# Reading a Nanobody Interface on MntR

Histidine is the residue to notice first on this surface: two of them sit among arginines and glutamates, offering a binder polar partners in a strongly charged neighbourhood. The target is the transcriptional regulator MntR from Akkermansiaceae, a member of a family known for manganese-responsive gene control. The binder is a nanobody.

Target sequence: MSTPFTRLSRSAEDYLEAIGHLCRESGKAQVSDVAAMLNVKKPSVTAAVHQLAEEGLITYRRYAPIELTERGKQYADRVIQSHRILQRFLVEIAGLTPERAEIAACSMEHILTFEEIDDMGARLEQQS

Starting binder sequence: EVQLVESGGGLVQAGGSLRLSCVASGIAVYLETLAWYRQPPGNERDWVATIYSRMIAYADSVKGRFTVSRDNAKNTLYLQMNSLEPEDTATYYCWDRMRKIWGQGTLVTVSS

Modelled complex:
Amino acid sequence: MSTPFTRLSRSAEDYLEAIGHLCRESGKAQVSDVAAMLNVKKPSVTAAVHQLAEEGLITYRRYAPIELTERGKQYADRVIQSHRILQRFLVEIAGLTPERAEIAACSMEHILTFEEIDDMGARLEQQS
Amino acid sequence: EVQLVESGGGLVQAGGSLRLSCVASGIAVYLETLAWYRQPPGNERDWVATIYSRMIAYADSVKGRFTVSRDNAKNTLYLQMNSLEPEDTATYYCWDRMRKIWGQGTLVTVSS
């Protein structure tokens, strides 16, 4: 039975979100791809990957691609969906342009709780 | 109903450039995870690139040569292809990850 996720640090969630996108498209994420996507250096990616592995969210061996565990996939999906809910809320309810909503959502998604964002999503569905 | 319509394919000489478009309806491109795939003649579809929010990922074979972008006002996804090679010859498809919907494709042929 899955349990609610304890929120990781903002930077750890950003790494997991990037890994989640890369794994969905290619099945695996390379350290170099994550570094490029987040505009950080490879040693920073390696440090974050070790932390995520300790949390049981990924598997990683040196010289091999990063792979998500089942719990890691679930967490990454939660973060990705939270970003989508915020973007939609900011455009449809708050009246921001899509460009402004993207910037704002990137900041907000790590400040608000998953429950708060889920409630925003529920309000979007009720307006129809 | 969600539809994705690709265009901009054609014949181009090696080293040339081409820009593909994917016009979406029934979804807002800024909100979705969208991707470009390509299918070389007689082969399986290969992932080319994915865009989600500000995050873009590229297949190794196209890094540095291809660029994905969006025009939110036109609800359109673009693929700018530079330094084209004969190995880039394929039918190119736009894909919506959430709904698992493909466009009809646009053919790109790169001659030597």

Nothing described here has been made or assayed; the structures and the effects on binding are all computed. Numbering simply counts along each chain and follows no antibody scheme.

The two histidines are the target's His21 and His83. In the starting model, the binder's first loop (CDR1) lies near target residues Arg84 to Pro98, its second (CDR2) reaches Glu17, His83 and Glu102, and its third (CDR3) sits by Arg24 and Glu25. Each round edits the working design, the best so far. Try to guess each answer before reading it.

## 1. Positions 54 and 97

Q: Edits R54I in CDR2 and R97N in CDR3 are made together. How does the pair fare?

A: It scores below the working design, which stays as it is. Arg54 made a backbone hydrogen bond to the target's Glu102 and packed on Cys106; Ile54 only grazes Glu102. Arg97 had a salt bridge with the target's Glu25, which Asn97 replaces with a hydrogen bond. Binder residues Trp47 and Tyr52 also lose some packing, which may contribute, but the two edits cannot be judged separately.

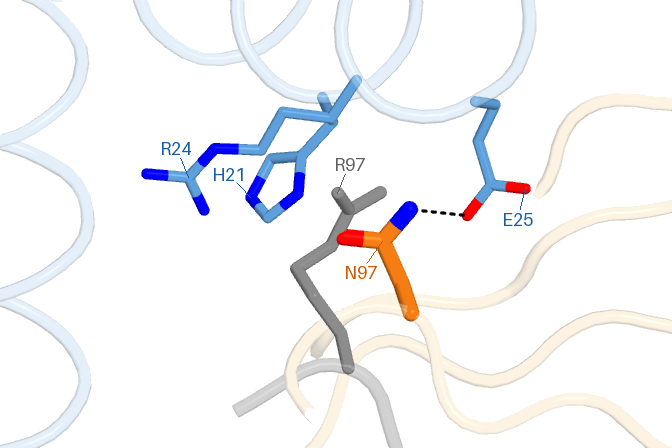
R97N in close-up, with the old side chain gray, the new one orange, and the target's His21, Arg24 and Glu25 blue. Dashes in these pictures mark polar contacts in a single prediction; only those that persist from model to model count as bonds in the text.

## 2. Positions 52 and 54

Q: Both edits fall in CDR2: Y52R and R54E. Does the pair help?

A: No, it ranks far lower and is dropped. Tyr52 packed on the target's Glu17, His21, Ile80 and His83 and hydrogen-bonded to the backbone of Ile80, while Arg54 held Glu102. The model cannot place the variant reliably, so no new contacts can be read. One plausible problem is Glu54, which would bring a negative charge towards the target's Glu102.

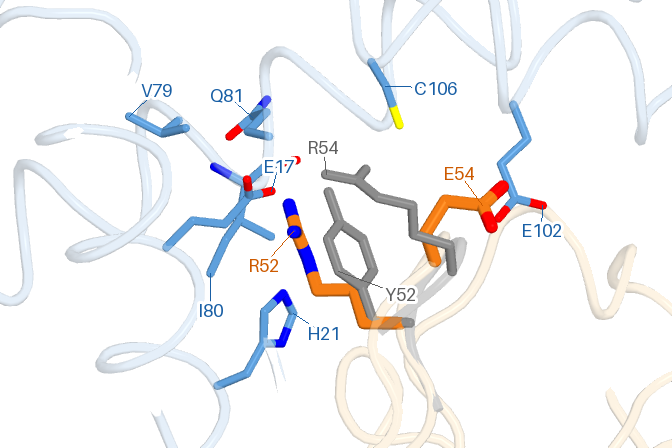
Y52R and R54E laid onto the earlier design's pose, near the target's Glu17, His21, Ile80 and Glu102.

## 3. Positions 31 and 53

Q: What happens when L31M in CDR1 is joined by S53A in CDR2?

A: The pair is predicted to impair binding, and the working design is kept. Leu31 packed on the target's Arg84, Gln87 and Arg88, but Met31 keeps only Arg88. Ser53 hydrogen-bonded to the target's His83; Ala53 still packs there, though its side chain cannot hydrogen-bond. That lost polarity may matter, yet the leucine edit could equally be to blame. A new backbone hydrogen bond from the binder's Tyr30 to the target's Gln87 does not make up the difference.

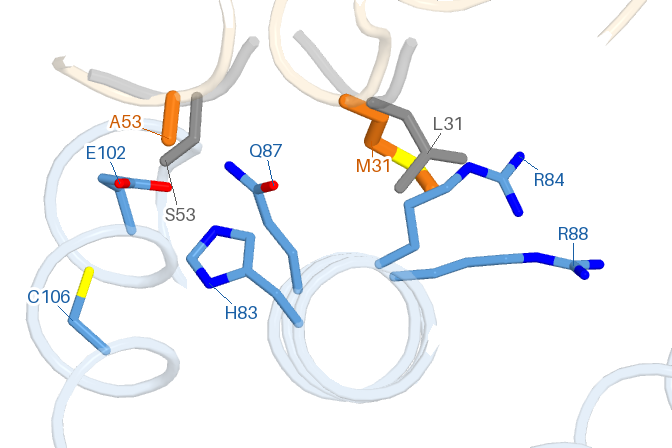
L31M and S53A beside the target's His83, Arg84, Gln87 and Arg88.

## 4. Position 95

Q: W95Y swaps one aromatic residue for another in CDR3. Is the change felt?

A: Hardly: the variant scores level with the working design, so the edit is not carried forward. Trp95 has only marginal contact with the target's Glu25, and Tyr95 has no lasting contact at all. With so little at stake in this pose, a flat result is unsurprising.

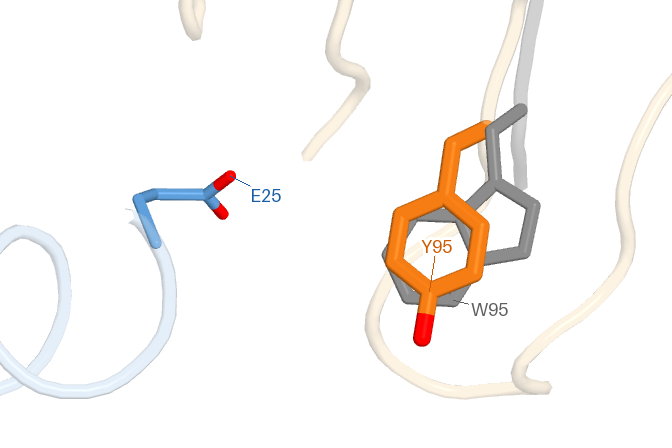
W95Y near the target's Glu25.

## 5. Positions 30 and 52

Q: Y30S in CDR1 and Y52D in CDR2 both replace tyrosines. Where does the variant rank?

A: Far below the working design, which remains in place. Tyr30 packed on the target's Val91 and Pro98, and Tyr52 covered Glu17, His21, Ile80 and His83. No dependable placement emerges for the variant. Asp52 may be part of the trouble, since it would put a negative charge near the target's Glu17, but the loss cannot be assigned to either edit alone.

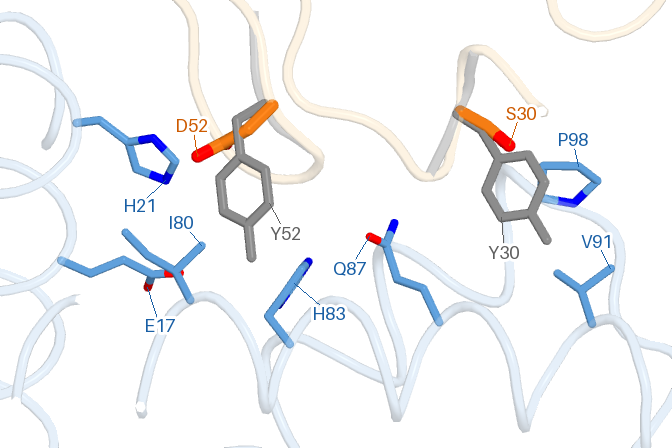
Y30S and Y52D laid onto the earlier design's pose, with the target's Glu17, His21, Val91 and Pro98 among the residues drawn.

## 6. Positions 31 and 52

Q: Y52D returns, this time with L31F in CDR1. Does the new partner change the picture?

A: The pair is predicted to impair binding severely and is rejected. Again the binder cannot be placed with confidence, so the fates of Leu31's packing on the target's Arg84, Gln87 and Arg88 and of Tyr52's contacts are unknown. The same charge clash with the target's Glu17 is a reasonable suspicion. Phe31 is not tested alone, so its share stays open.

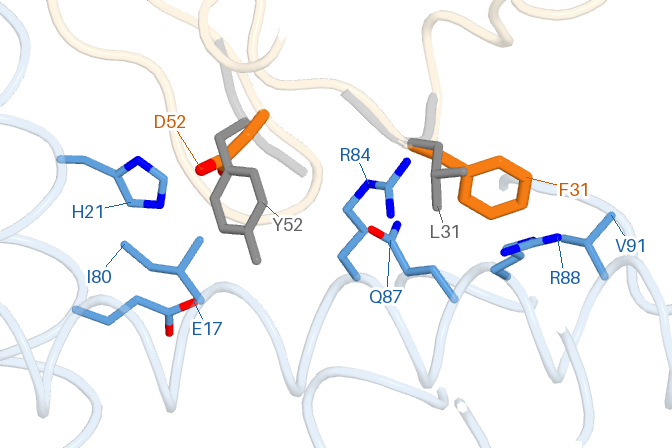
L31F and Y52D laid onto the earlier design's pose, near the target's Glu17, Ile80, Arg84 and Gln87.

## 7. Positions 52 and 57

Q: Y52R is now combined with A57G, also in CDR2. Up or down?

A: Up: the variant ranks higher and becomes the working design. Arg52 gives up the hydrogen bond to the backbone of the target's Ile80 but gains a salt bridge with Glu17, still packing on His21, Ile80 and His83. Gly57 loses Ala57's packing on the target's Leu22 and merely brushes Met37. The opposite charges of Arg52 and Glu17 probably help, though glycine's share is not isolated.

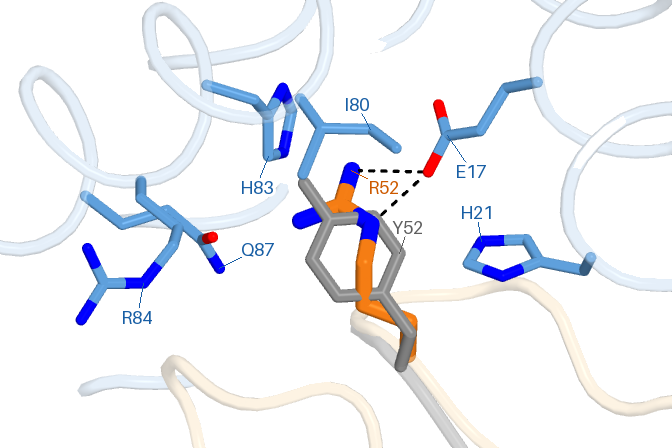
Y52R among the target's Glu17, His21, Ile80 and His83.

## 8. Position 31

Q: L31I exchanges two nonpolar side chains of equal size in CDR1. Can the site tell them apart?

A: In the model it can: the variant scores below the working design, and leucine stays. Ile31 packs on the same target residues, Arg84, Gln87 and Arg88, but the backbone hydrogen bond that Leu31 made to Arg84 is gone. Since the packing partners are unchanged, that missing bond is the likeliest reason.

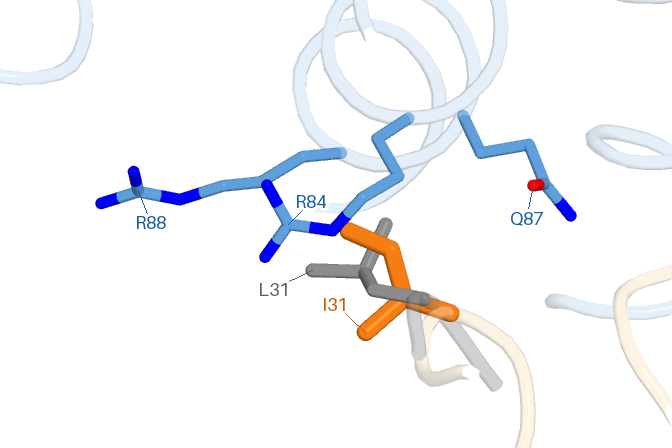
L31I against the target's Arg84, Gln87 and Arg88.

## 9. Position 97

Q: R97D reverses a charge in CDR3, close to the target's Arg24. What does the prediction say?

A: It is predicted to impair binding, so Arg97 stays. On paper the local trade looks favourable: Arg97 sat near the like-charged Arg24 of the target, whereas Asp97 forms a salt bridge with it and hydrogen-bonds to His21. Elsewhere, the binder's Tyr30 loses packing on the target's Gln87, and Tyr37 exchanges a hydrogen bond to Glu25 for packing. These contacts do not clearly explain the drop.

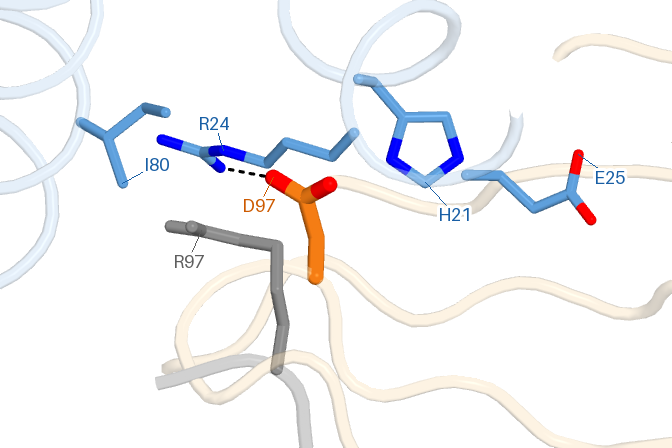
R97D beside the target's His21, Arg24, Glu25 and Ile80.

## 10. Position 30

Q: Y30W puts a larger aromatic side chain in CDR1. Does the extra size pay?

A: The variant scores above the working design and takes its place. Trp30 packs on the same target residues as Tyr30 did: Gln87, Val91 and Pro98. Its larger aromatic surface may simply cover them better. Around it, the binder's Arg52 swaps its salt bridge with the target's Glu17 for hydrogen bonds to His83 and Gln87, and Asn72 stops packing on Pro98.

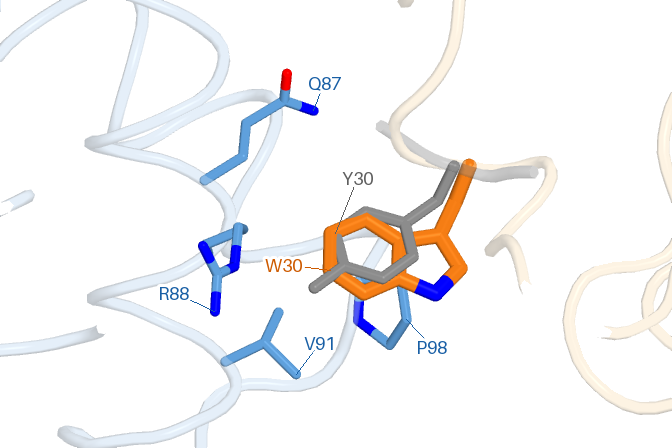
Y30W over the target's Gln87, Arg88, Val91 and Pro98.

## 11. Position 55

Q: M55R introduces a positive charge in CDR2. Can the site take it?

A: Not according to the model, which ranks it far lower; Met55 is retained. That methionine packed on the target's Asp14, Glu17, Ala18, Met37 and Leu38. Arg55 gains a salt bridge with Asp14 but lies near the like-charged Arg10, and the whole binder shifts. Replacing a nonpolar side chain that rested on Met37 and Leu38 with a charged one is probably costly.

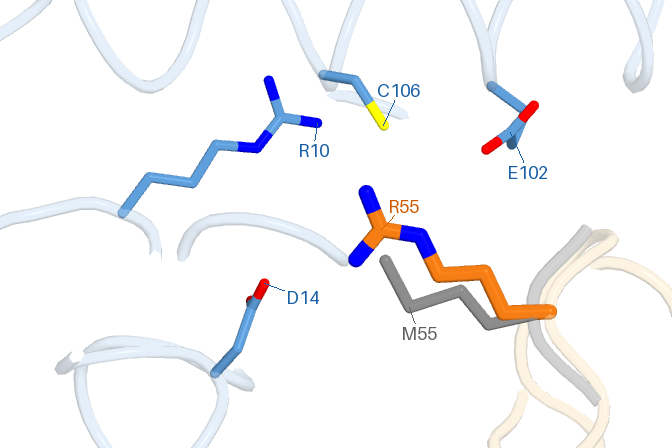
M55R near the target's Arg10, Asp14, Glu102 and Cys106, with the old binder laid onto the new pose.

## 12. Position 54

Q: R54G strips the side chain from a CDR2 position. What follows?

A: A large predicted loss of binding, and the edit is not kept. In the working design, Arg54 packs on the target's Glu102, forms a salt bridge with it and adds a backbone hydrogen bond. Glycine has no side chain with which to form that salt bridge, a likely part of the cost. The variant's placement is too uncertain to show what replaces these contacts.

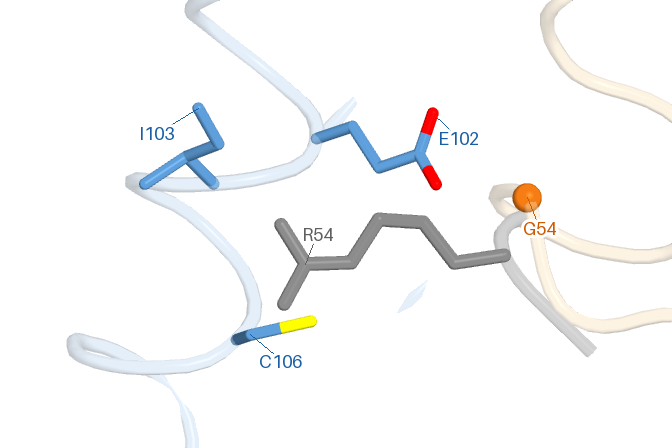
R54G near the target's Glu102, Ile103 and Cys106.

## 13. Positions 50 and 53

Q: T50P and S53L alter two CDR2 positions at once. How does the variant compare?

A: It ranks far lower, and neither edit is adopted. Thr50 packed on the target's Glu25, while Ser53 hydrogen-bonded to Glu102 and packed on it. The model settles on no reliable arrangement for the variant. Leucine's side chain cannot replace serine's polar contact, which may hurt, but the proline could be just as responsible.

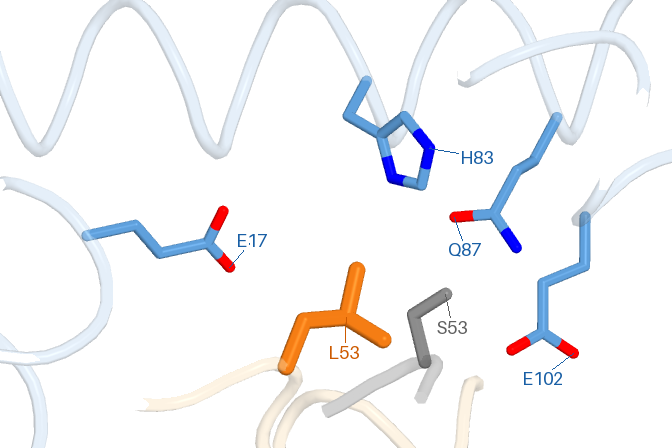
S53L laid onto the earlier design's pose, near the target's Glu17, His83, Gln87 and Glu102.

## 14. Positions 54 and 97

Q: R54G comes back, paired with R97S in CDR3. Does the company matter?

A: It appears to: the pair is predicted to improve binding and becomes the working design. Gly54 only skims the target's Glu102. Ser97 keeps the hydrogen bond to His21 and trades Arg97's salt bridge with Glu25 for a backbone hydrogen bond to Arg24. The binder shifts, moving its Trp47 from the target's Glu25 and Ser26 to Asp33. Removing a positive charge beside Arg24 may help, but Asp97 did that too and ranked lower, so the contacts explain this only in part. Serine alone is untested.

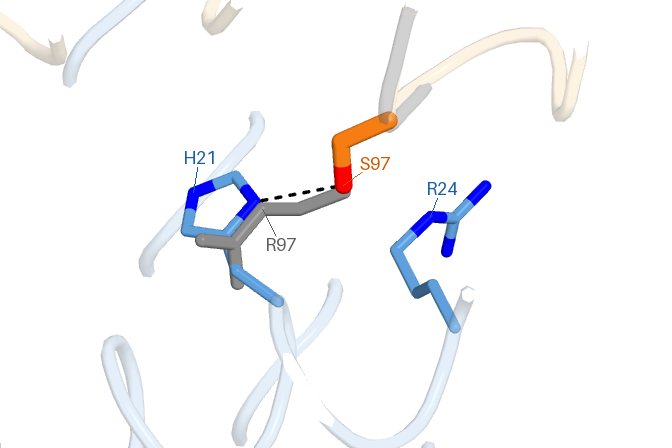
R97S near the target's His21 and Arg24, with the old binder laid onto the new pose.

## 15. Positions 30 and 54

Q: W30Y and G54R restore two earlier residues together. Does the design tolerate the return?

A: Poorly: it scores far below the working design, so Trp30 and Gly54 stay. Locally, little looks wrong. Tyr30 packs on the target's Gln87, Val91 and Pro98 and adds a backbone hydrogen bond to Gln87, while Arg54 regains its backbone hydrogen bond to Glu102. However, the binder's Arg52 loses its salt bridge with the target's Glu17, and Trp95 its packing on Arg24. Those losses may contribute; the edits' separate shares are unknown.

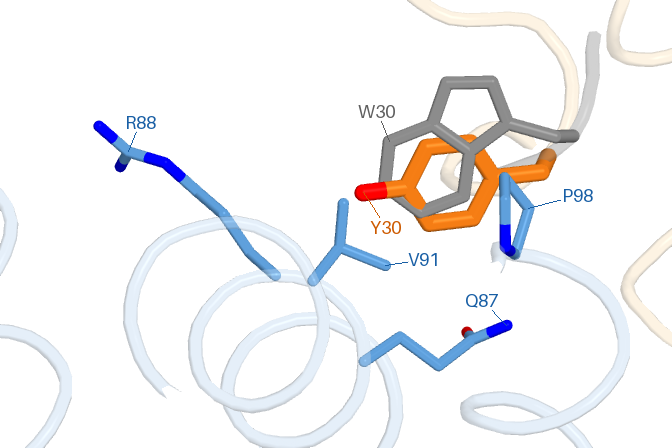
W30Y over the target's Gln87, Arg88, Val91 and Pro98.

## 16. Positions 97 and 98

Q: Neighbouring CDR3 residues change in S97D and M98Q. Is the new chemistry welcome?

A: The pair is predicted to impair binding greatly and goes no further. Asp97 keeps the hydrogen bond to the target's His21 and gains a salt bridge with Arg24, and Gln98 finds a hydrogen bond to Gln81. What disappears is the pair of backbone hydrogen bonds that Ser97 and Met98 made to Arg24. Their loss may outweigh the gains, though neither edit is isolated.

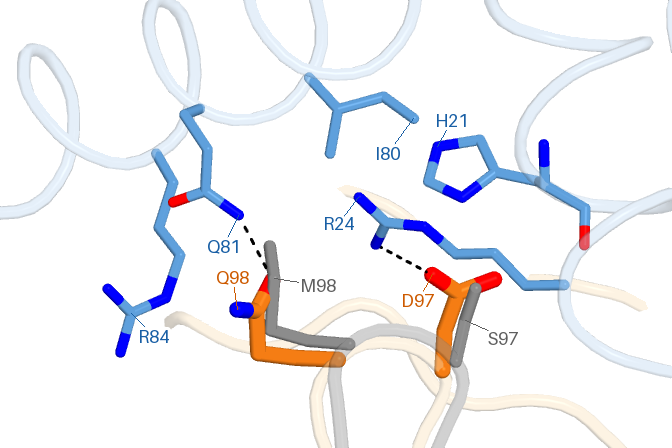
S97D and M98Q among the target's His21, Arg24, Gln81 and Arg84.

## 17. Positions 52 and 100

Q: R52W in CDR2 and K100V in CDR3 each remove a positive charge. Which way does the ranking move?

A: Neither way to speak of; the variant ranks about equal, and the working design stands. Arg52's salt bridge with the target's Glu17 gives way to Trp52's packing on Glu17, His21, Met37 and Leu38. Val100 retains only a trace of Lys100's packing on the target's Arg24. Broad aromatic packing may offset the lost charge pairing, but the combined result cannot prove it.

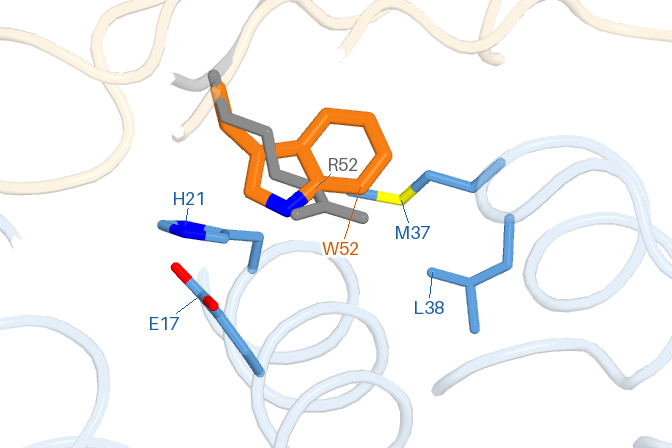
R52W among the target's Glu17, His21, Met37 and Leu38.

## 18. Positions 53 and 97

Q: S53L reappears in CDR2, now with S97P in CDR3. What is the outcome?

A: The variant ranks far lower, and both serines remain. Ser53 hydrogen-bonded to the target's His83, while Ser97 hydrogen-bonded to His21 and, through its backbone, to Arg24. No trustworthy placement is found for the variant. Both replacements have nonpolar side chains that cannot hydrogen-bond, a plausible handicap beside two histidines, but the damage cannot be divided between them.

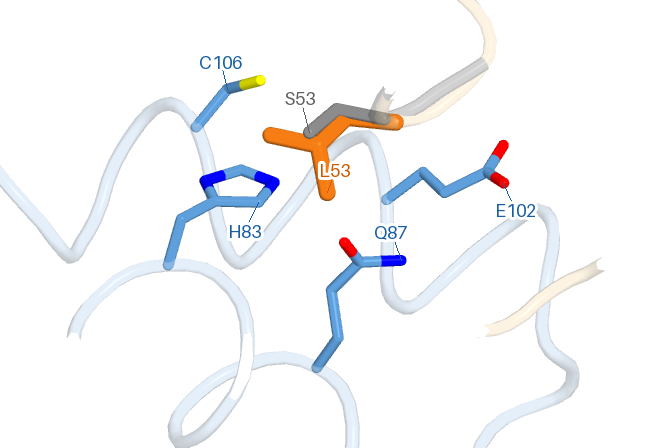
S53L laid onto the earlier design's pose, near the target's His83, Gln87, Glu102 and Cys106.

## 19. Position 30

Q: W30L keeps CDR1 nonpolar here but removes the aromatic ring. Is that enough?

A: It is not: the variant scores below the working design, and Trp30 stays. Leu30 packs only on the target's Pro98, losing Gln87 and Val91, probably because it is smaller. The binder's Leu31 also moves, giving up the target's Arg84 and Arg88 for Val91, and Arg70 loses its salt bridge with Glu102.

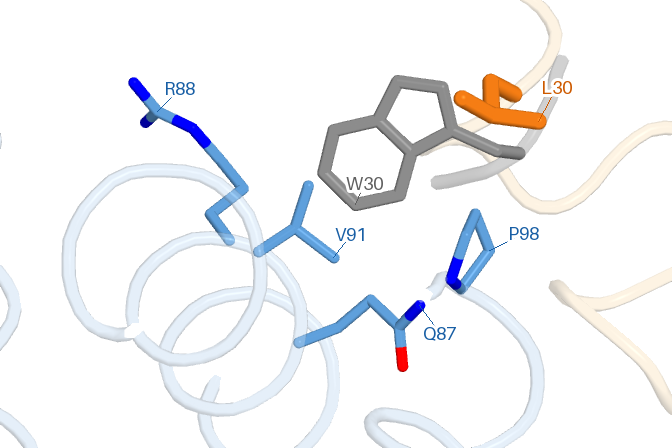
W30L near the target's Gln87, Arg88, Val91 and Pro98.

## The best design and what the target wants

The overall best is the design from round 14, carrying Y30W, Y52R, R54G, A57G and R97S. It ranks far above the start, and its modelled interface is confident.

Final binder sequence: EVQLVESGGGLVQAGGSLRLSCVASGIAVWLETLAWYRQPPGNERDWVATIRSGMIGYADSVKGRFTVSRDNAKNTLYLQMNSLEPEDTATYYCWDSMRKIWGQGTLVTVSS

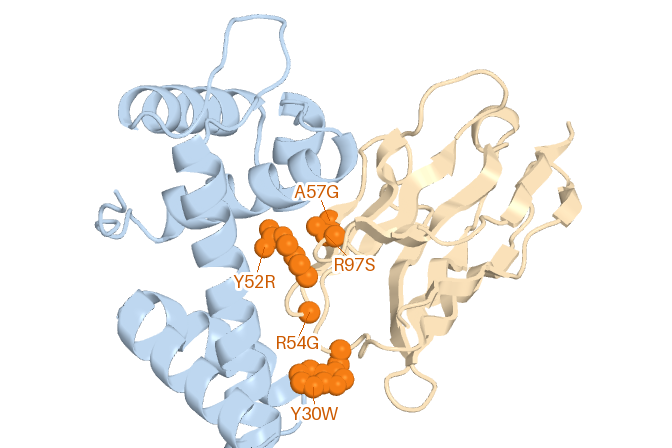
The whole final complex, target pale blue and binder pale orange, with side chains that differ from the start as orange spheres.

The predictions favor a large aromatic residue at binder position 30, over the target's Gln87, Val91 and Pro98: tryptophan ranks above tyrosine, and leucine falls short. Next to it, leucine is the best choice tried at 31, against Arg84, Gln87 and Arg88.

In CDR2, position 52 suits arginine, which can pair with the target's Glu17. Tryptophan may also serve, while aspartate appears only in failed pairs. Position 55 wants a nonpolar side chain such as methionine, and arginine there is best avoided. Serine at 53 offers a polar contact to His83; alanine and leucine fared badly, but always alongside other edits. Position 54 depends on context: glycine fails beside Arg97 yet succeeds beside Ser97.

In CDR3, a small polar serine at 97 suits His21 and Arg24, provided Gly54 accompanies it. Aspartate is a poor choice there despite its salt bridge with Arg24. Proline at 50 or 97 is suspect, though never tested alone.

The final model also relies on contacts no round tested: the binder's Glu32 with the target's Arg84, Arg45 with Glu25, Arg70 with Glu102, and Trp47 over Leu22, Ala36 and Met37. Keeping them is the cautious choice. The broader lesson is to match charge and shape together, because a new salt bridge alone did not guarantee a better prediction.